# Substitutions in a nanobody against an NlpC/P60 domain-containing protein

The target is an NlpC/P60 domain-containing protein from an unclassified Endozoicomonas.

Target sequence: MNIIPYLDRYWKKGEYDCWSLVREVYRQEAGIDLPVIVVDVDNLRDVLRAFTDEHNLSCWHPVPEPEHLCLAFFSPGRHHTTHCGIWLDIADGRFLHLPRNSFTVCEDRQGLERGGWVNPSFYRYSASSGVS

Starting nanobody, numbered sequentially rather than by an antibody scheme: QVQLVETGGGLVQAGGSLRLSCAASGNVFNIIRMGWFRQAPGKQRELVAAITRRLSTDYADSVKGRFTISRDNTKGSVYLQMNSLKPEDTAVYYCAALGLISVNEAQVYWGRGTQVTVSS

Predicted structure:
Amino acid sequence: MNIIPYLDRYWKKGEYDCWSLVREVYRQEAGIDLPVIVVDVDNLRDVLRAFTDEHNLSCWHPVPEPEHLCLAFFSPGRHHTTHCGIWLDIADGRFLHLPRNSFTVCEDRQGLERGGWVNPSFYRYSASSGVS
Amino acid sequence: QVQLVETGGGLVQAGGSLRLSCAASGNVFNIIRMGWFRQAPGKQRELVAAITRRLSTDYADSVKGRFTISRDNTKGSVYLQMNSLKPEDTAVYYCAALGLISVNEAQVYWGRGTQVTVSS
Repeated sequence: MNIIPYLDRYWKKGEYDCWSLVREVYRQEAGIDLPVIVVDVDNLRDVLRAFTDEHNLSCWHPVPEPEHLCLAFFSPGRHHTTHCGIWLDIADGRFLHLPRNSFTVCEDRQGLERGGWVNPSFYRYSASSGVS
Repeated sequence: QVQLVETGGGLVQAGGSLRLSCAASGNVFNIIRMGWFRQAPGKQRELVAAITRRLSTDYADSVKGRFTISRDNTKGSVYLQMNSLKPEDTAVYYCAALGLISVNEAQVYWGRGTQVTVSS
């Protein structure tokens, strides 16, 4: 996967955030149109719970180990907003994500931890529609 | 490693102009995007302007038509011409550079910032 096209994205309040990057990657790399979500601390986690908690209609499934293009959900440790990005099966694992008030970056686990992003949770997308 | 140093900040009256410069040193040939961010006291840092290696530009709505970003890819320098300055433009201005470390890794480097103060 070529990361260069995504590196031109920057965080812009009300227009483009960490979830916007995830949506763009899924559209371009998988042909999947994910819903728009207004990202803040409580909403993103609640949305992920709704996607994973109920019935066989959920499109997001937690996985114990990351897989190519899976959603990575980051907890900031304390008092910081939640965050999300995409795990890529390149160079023994890279995270493509857009921190608040920054450019898009692609970094390993050490880079995430240096920025205060620890203990990611991983989710596989599985569309329940469109496949017979 | 990339190091960024901003210059050109200062005190200016409303309606005046300033030109900010940012010099990159170290491994500058892999800088794929540069920009200016600003942070006023008590506010979050925000993008002001960004420019790609191919000189494509983006601006915050609040500065369009007043600010111009430009870039010298040979020197690894980026500039911000700020015209028609307003007191609301008062902030610390930070240079940022997105460096491609490998085909699979890109990191943002930040300068220390330069103060711009616009008096009414």

All structures and binding outcomes here are computed predictions, not assay results.

## L98Q/Q107R

In the binder's CDR3, Leu98 rests against target Leu7 and Phe103, while Gln107 grazes target Val105. This variant is predicted to bind more tightly than the starting design and becomes the baseline.

Gln98 keeps both contacts and hydrogen-bonds to the target backbone at Leu7 and Thr104. These bonds plausibly explain the gain, since Arg107 sits near the like-charged target Arg114, but neither substitution is tested alone. Target Arg94 also trades a salt bridge with binder Glu105 for a hydrogen bond to the binder's Asn104 backbone.

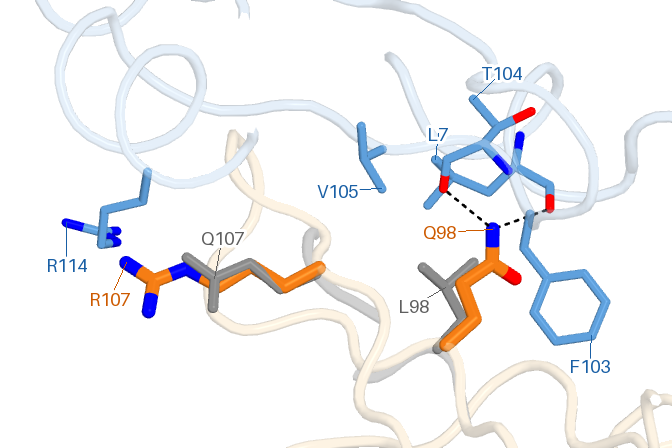
L98Q/Q107R, with old side chains in gray, new ones in orange, and target Leu7, Phe103, Thr104, Val105 and Arg114 in blue. In every panel, a dashed line is a polar contact in that particular model; a bond that most other predictions lack is treated as absent in the text.

## D58N/Q98N

CDR2 Asp58 touches and hydrogen-bonds to target Tyr10; binder Gln98 bridges target Leu7 and Thr104. The variant is dropped, with worse predicted binding.

Both asparagines preserve the hydrogen bonds, but Asn98 no longer packs against Leu7. Its shorter reach may be the cost, though removing the charge at 58 could also matter.

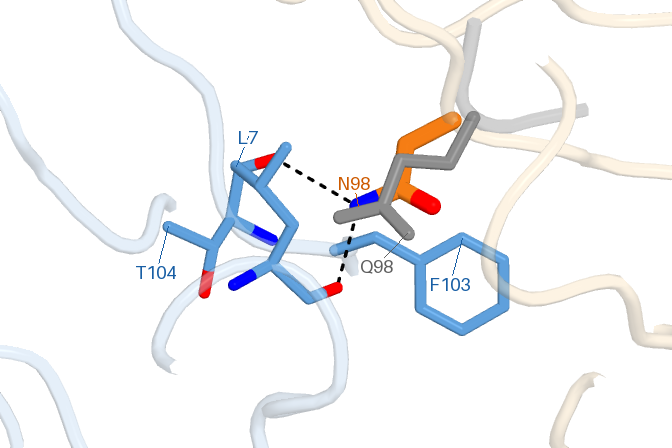
Q98N beside target Leu7, Phe103 and Thr104.

## A50K/D58L

In CDR2, Ala50 contacts target Phe103 and Asp58 bonds to target Tyr10. The prediction flags this pair as roughly neutral for affinity, so the baseline stays.

Lys50 forms a salt bridge with target Asp8, bonds to its backbone, and lies against Tyr10 and Phe103. Two lost hydrogen bonds may offset this: binder Arg33's to that same backbone, and position 58's to Tyr10.

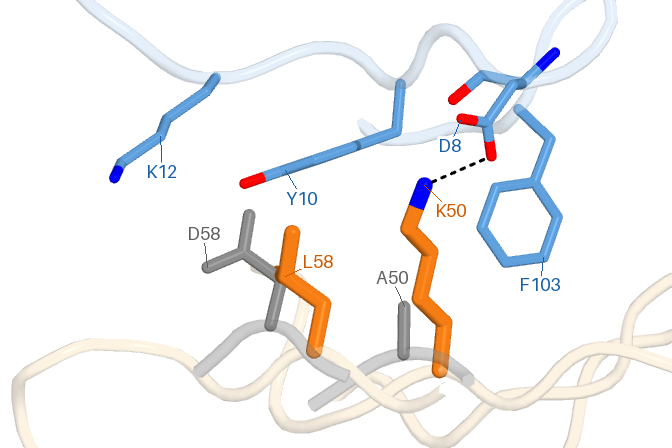
A50K/D58L with target Asp8, Tyr10, Lys12 and Phe103.

## R33P/V108L

CDR1 Arg33 holds target Asp8 through a salt bridge and a hydrogen bond and, like CDR3 Val108, touches target Phe103. With these substitutions, predicted affinity holds, and the baseline is unchanged.

Pro33 still meets Asp8 and Phe103, Leu108 meets Phe103, and binder Ile32 and Thr52 settle against Asp8. Packing apparently can stand in for arginine's polar bonds.

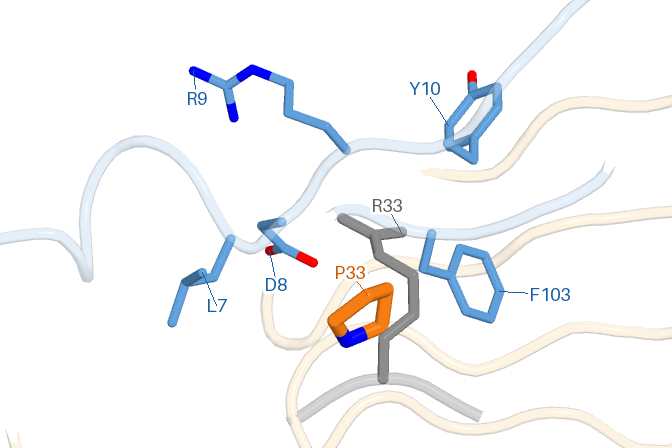
R33P near target Leu7, Asp8, Tyr10 and Phe103.

## G35T/R107V

CDR1 Gly35 only brushes target Phe103, and CDR3 Arg107 lies near target Arg114. Once the pair is introduced, the modelled interaction weakens sharply, and the baseline stands.

Thr35 presses on Phe103, while Val107 finds no stable partner. Binder Phe37, Arg45 and Asn104 each lose a contact, suggesting that added bulk at 35 shifts the target out of place.

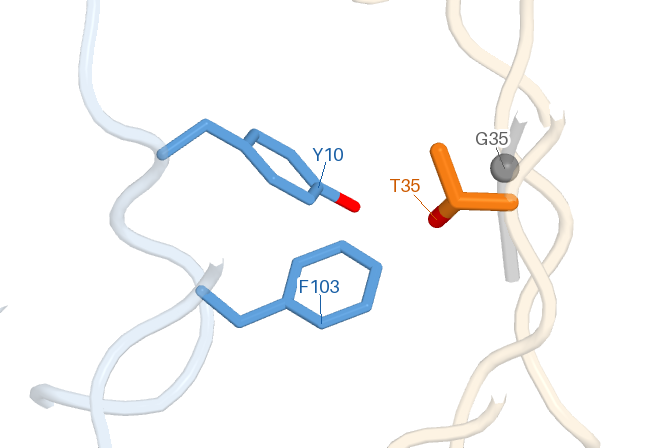
G35T with target Tyr10 and Phe103.

## A106Q/V108I

In CDR3, Ala106 touches target Leu7 and pairs backbone to backbone with target Cys106; Val108 contacts target Phe103. This pair greatly weakens the predicted interaction and is discarded.

The variant has no reliable bound arrangement, so its contacts cannot be read. Since leucine is tolerated at 108, crowding by Gln106 is a reasonable suspect, although isoleucine's different branching could contribute.

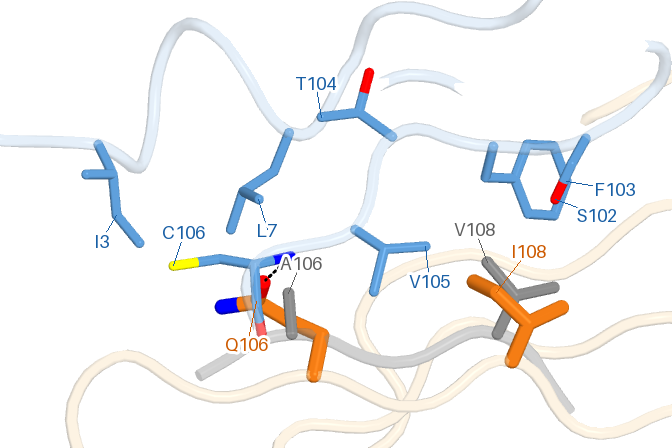
A106Q/V108I among target Leu7, Phe103, Val105 and Cys106.

## V103E/N104S

CDR3 Val103 skims target Ile3. Neighbouring Asn104 rests on target Ile90 and Ala91, its backbone bonded to target Arg94. The variant is predicted to bind about as tightly as the baseline and is not adopted.

Glu103 remains peripheral. Ser104 loses Ala91 but keeps Ile90 and the backbone bond, which needs no particular side chain and may explain the tolerance.

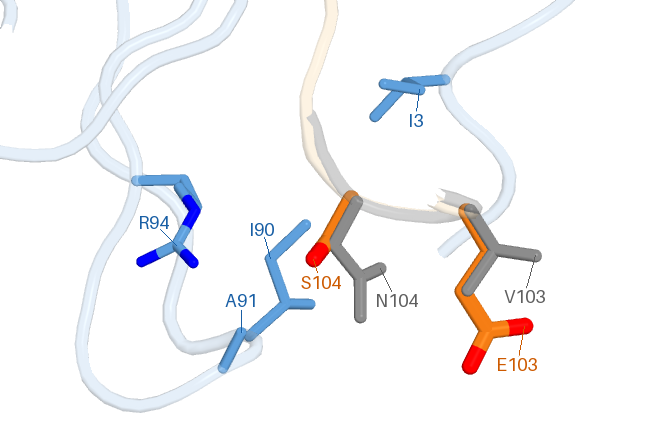
V103E/N104S beside target Ile3, Ile90, Ala91 and Arg94.

## V103S/A106L

Binder Val103 hardly reaches target Ile3, whereas binder Ala106 lies against target Leu7 and bonds to Cys106. The variant is dropped for weaker computed binding.

Ser103 stays marginal. Leu106 keeps the backbone bond and adds packing against target Thr104, Val105 and Cys106. The contacts do not explain the loss, but both larger residues tried at 106 fit a preference for a small one.

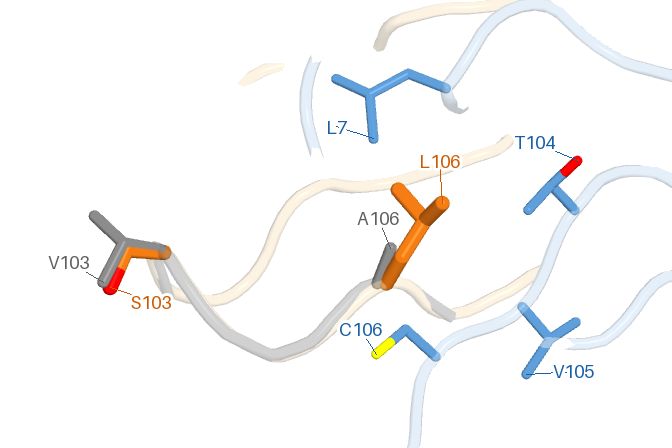
V103S/A106L with target Leu7, Thr104, Val105 and Cys106.

## G35L/N104Q

Binder Gly35 sits at the edge of target Phe103, and binder Asn104 contacts target Ile90, Ala91 and Arg94. The prediction flags a large affinity loss, leaving the baseline in place.

No dependable docking emerges. Crowding at 35 would agree with the threonine variant, though Gln104 cannot be excluded.

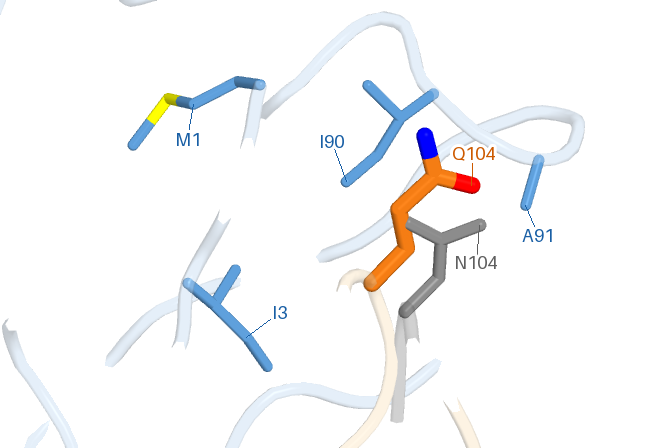
N104Q near target Met1, Ile3, Ile90 and Ala91.

## D58W/N104E

Binder Asp58 hydrogen-bonds to target Tyr10, and the binder's Asn104 backbone to target Arg94. With this pair in place, predicted affinity falls, so neither is kept.

Glu104 retains asparagine's contacts. Trp58 leans on target Tyr10 and Lys12 without the hydrogen bond, and binder Arg33 loses its bond to the target's Asp8 backbone. The added packing may not repay those polar losses.

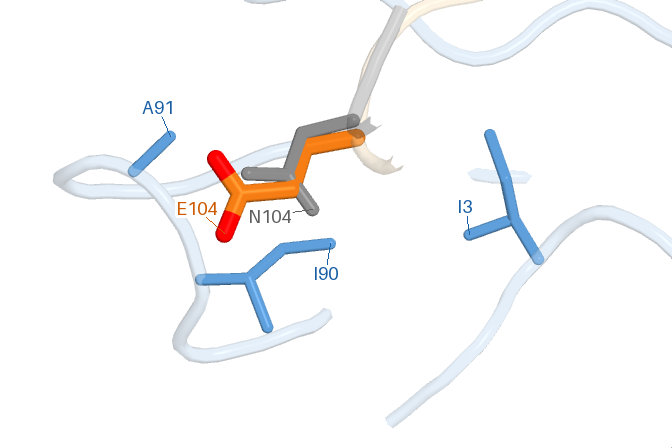
N104E beside target Ile3, Ile90 and Ala91.

## R33S/G35E

In CDR1, Arg33 pairs with target Asp8, and Gly35 lies just within reach of target Phe103. Once both are replaced, the computed interaction weakens severely, and the variant is set aside.

Its placement on the target is uncertain. Glutamate at 35 would put bulk and charge beside a nonpolar ring, a plausible penalty that the loss of Arg33 may compound.

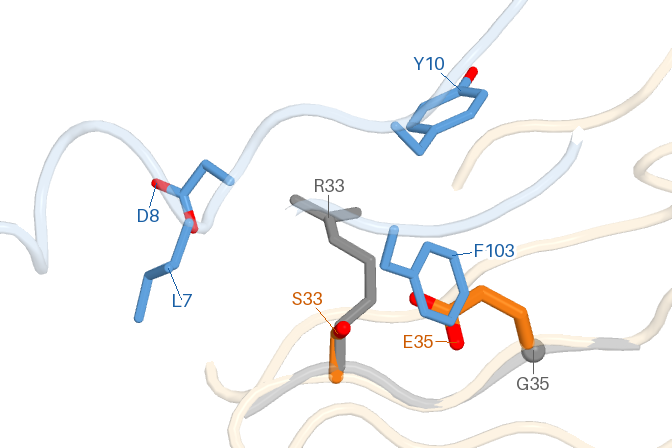
R33S/G35E laid onto the baseline's pose, with target Leu7, Asp8, Tyr10 and Phe103.

## G35L/L100R

Binder Gly35 grazes target Phe103, while CDR3 Leu100 contacts target Ile4. The pair weakens predicted binding and is not carried forward.

Leu35 now lies against Phe103, and Arg100 reaches target Leu7 as well as Ile4. However, binder Arg33 loses its packing and backbone bond with target Asp8, and binder Phe37 leaves target Ser102. Leucine seems to fit at 35 only at its neighbours' expense.

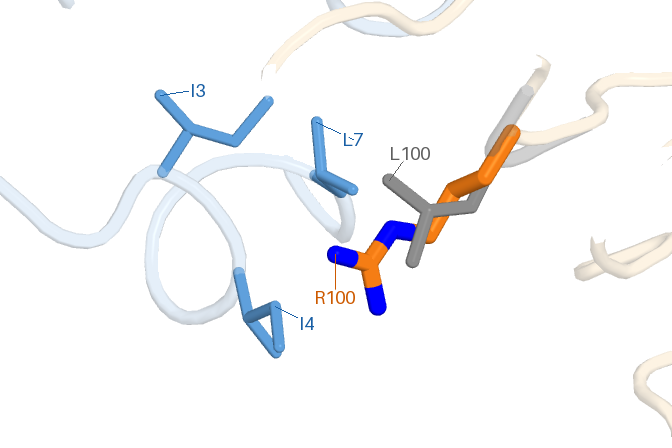
L100R with target Ile3, Ile4 and Leu7.

## R33Y/R107K

Binder Arg33 engages target Asp8 and Phe103; binder Arg107 is close to target Arg114. The variant is expected to bind about as tightly as the baseline, which is retained.

Tyr33 spreads across target Asp8, Arg9 and Phe103, perhaps making up for the lost salt bridge. Lys107 leaves the pairing of positive charges as it was.

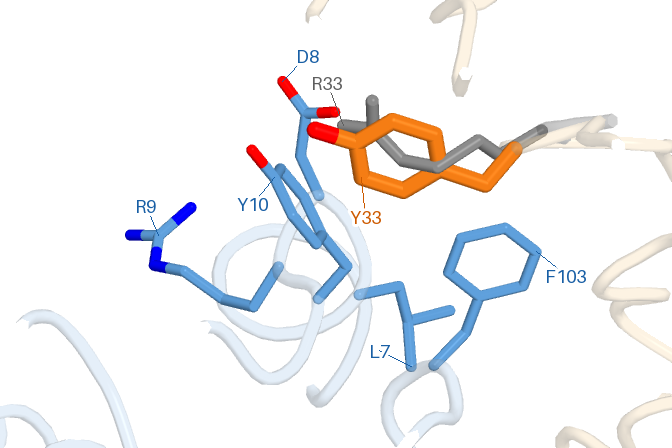
R33Y beside target Asp8, Arg9, Tyr10 and Phe103.

## I32N/R33L

In CDR1, Ile32 touches target Leu7, and Arg33 contacts target Asp8 and Phe103. This variant is a keeper: it is predicted to bind better and becomes the baseline.

Asn32 hydrogen-bonds to Asp8, while Leu33 packs against Asp8 and Phe103. In CDR2, Ala50 shifts from Phe103 to target Tyr10, and the Tyr59 backbone gains a bond to target Lys12. Earlier variants replacing Arg33 show no gain, so dividing the polar and packing roles between two residues may be what helps, though their contributions are not separated.

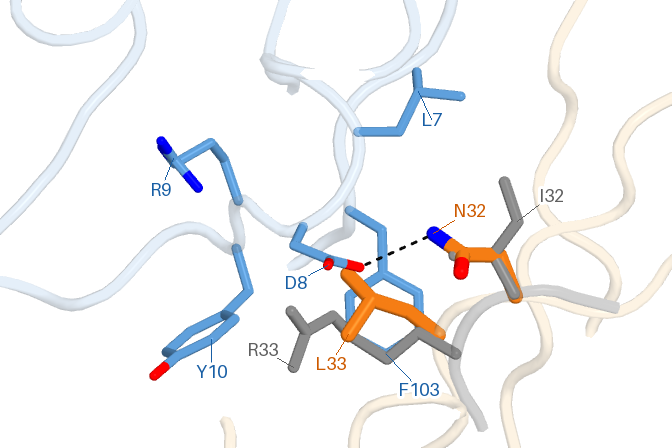
I32N/R33L with target Leu7, Asp8, Tyr10 and Phe103.

## A96V/Q98I

In CDR3, Ala96 touches target Phe103, and Gln98 bonds to the target backbone at Leu7 and Thr104. The prediction flags a steep loss of affinity, and the baseline stays.

The binder cannot be placed with confidence. Isoleucine's side chain cannot make glutamine's hydrogen bonds, and valine may crowd Phe103; either could be responsible.

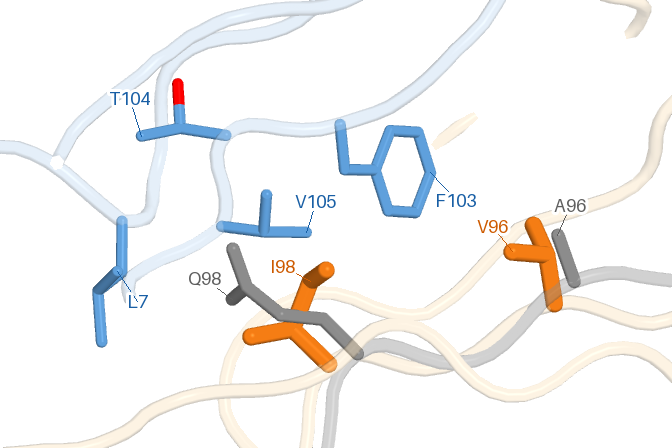
A96V/Q98I near target Leu7, Phe103, Thr104 and Val105.

## L33Y/A96W

Binder Leu33 and Ala96 both contact target Phe103, with Leu33 also meeting target Asp8. When both become aromatic, predicted affinity falls far, and the variant is discarded.

The new residues keep those partners, but binder Asn32 and Arg45 lose hydrogen bonds to target Asp8 and Asn101, respectively, and binder Phe37 leaves target Ser102. Tyrosine at 33 is tolerated on the earlier baseline, so tryptophan's bulk seems the likelier cause.

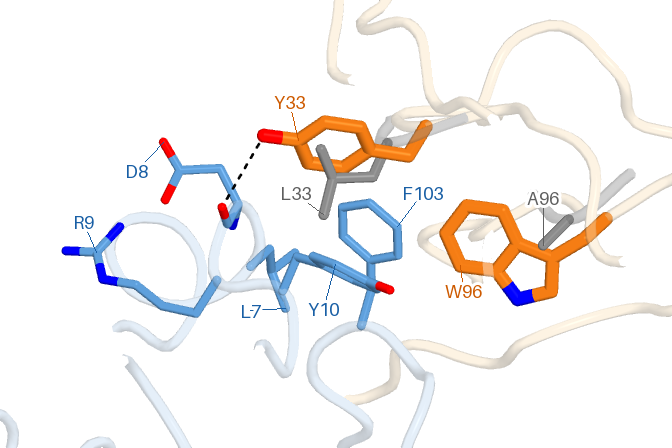
L33Y/A96W with target Leu7, Asp8, Tyr10 and Phe103.

## I32N/R33L/L98Q/Q107R

The best design carries these four substitutions. Its interface is confidently modelled, and it is predicted to bind far better than the start.

Final sequence: QVQLVETGGGLVQAGGSLRLSCAASGNVFNINLMGWFRQAPGKQRELVAAITRRLSTDYADSVKGRFTISRDNTKGSVYLQMNSLKPEDTAVYYCAAQGLISVNEARVYWGRGTQVTVSS

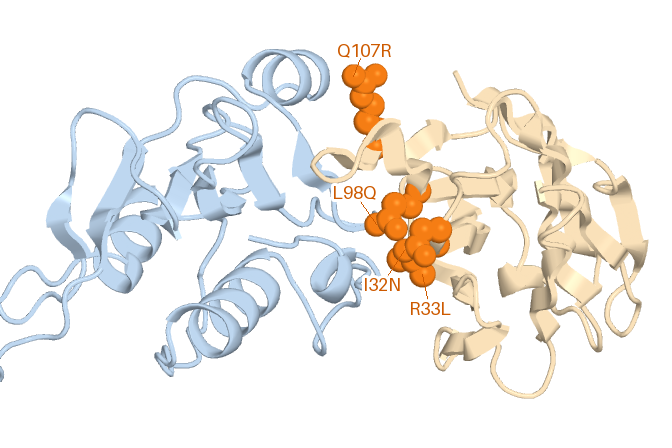
The whole final complex, with the target in pale blue, the binder in pale orange and the substituted side chains as orange spheres.

The predictions favor a binder that surrounds target Phe103 with nonpolar side chains: Leu33, Ala96, Val108 and framework Phe37. Around these they favor well-placed polar groups, with Gln98's long amide reaching the target backbone at Leu7 and Thr104, Asn32 meeting target Asp8, and Asp58 meeting target Tyr10 and Lys12. The backbones of binder Arg45, Tyr59, Asn104 and Ala106 add further hydrogen bonds.

Binder positions 33 and 103 appear to accept varied side chains. The predictions argue against enlarging the binder's Gly35, Ala96 or Ala106, and against shortening Gln98 or making it nonpolar, although each inference rests on paired substitutions. At the small positions, leaving the target room appears to matter more than adding contacts.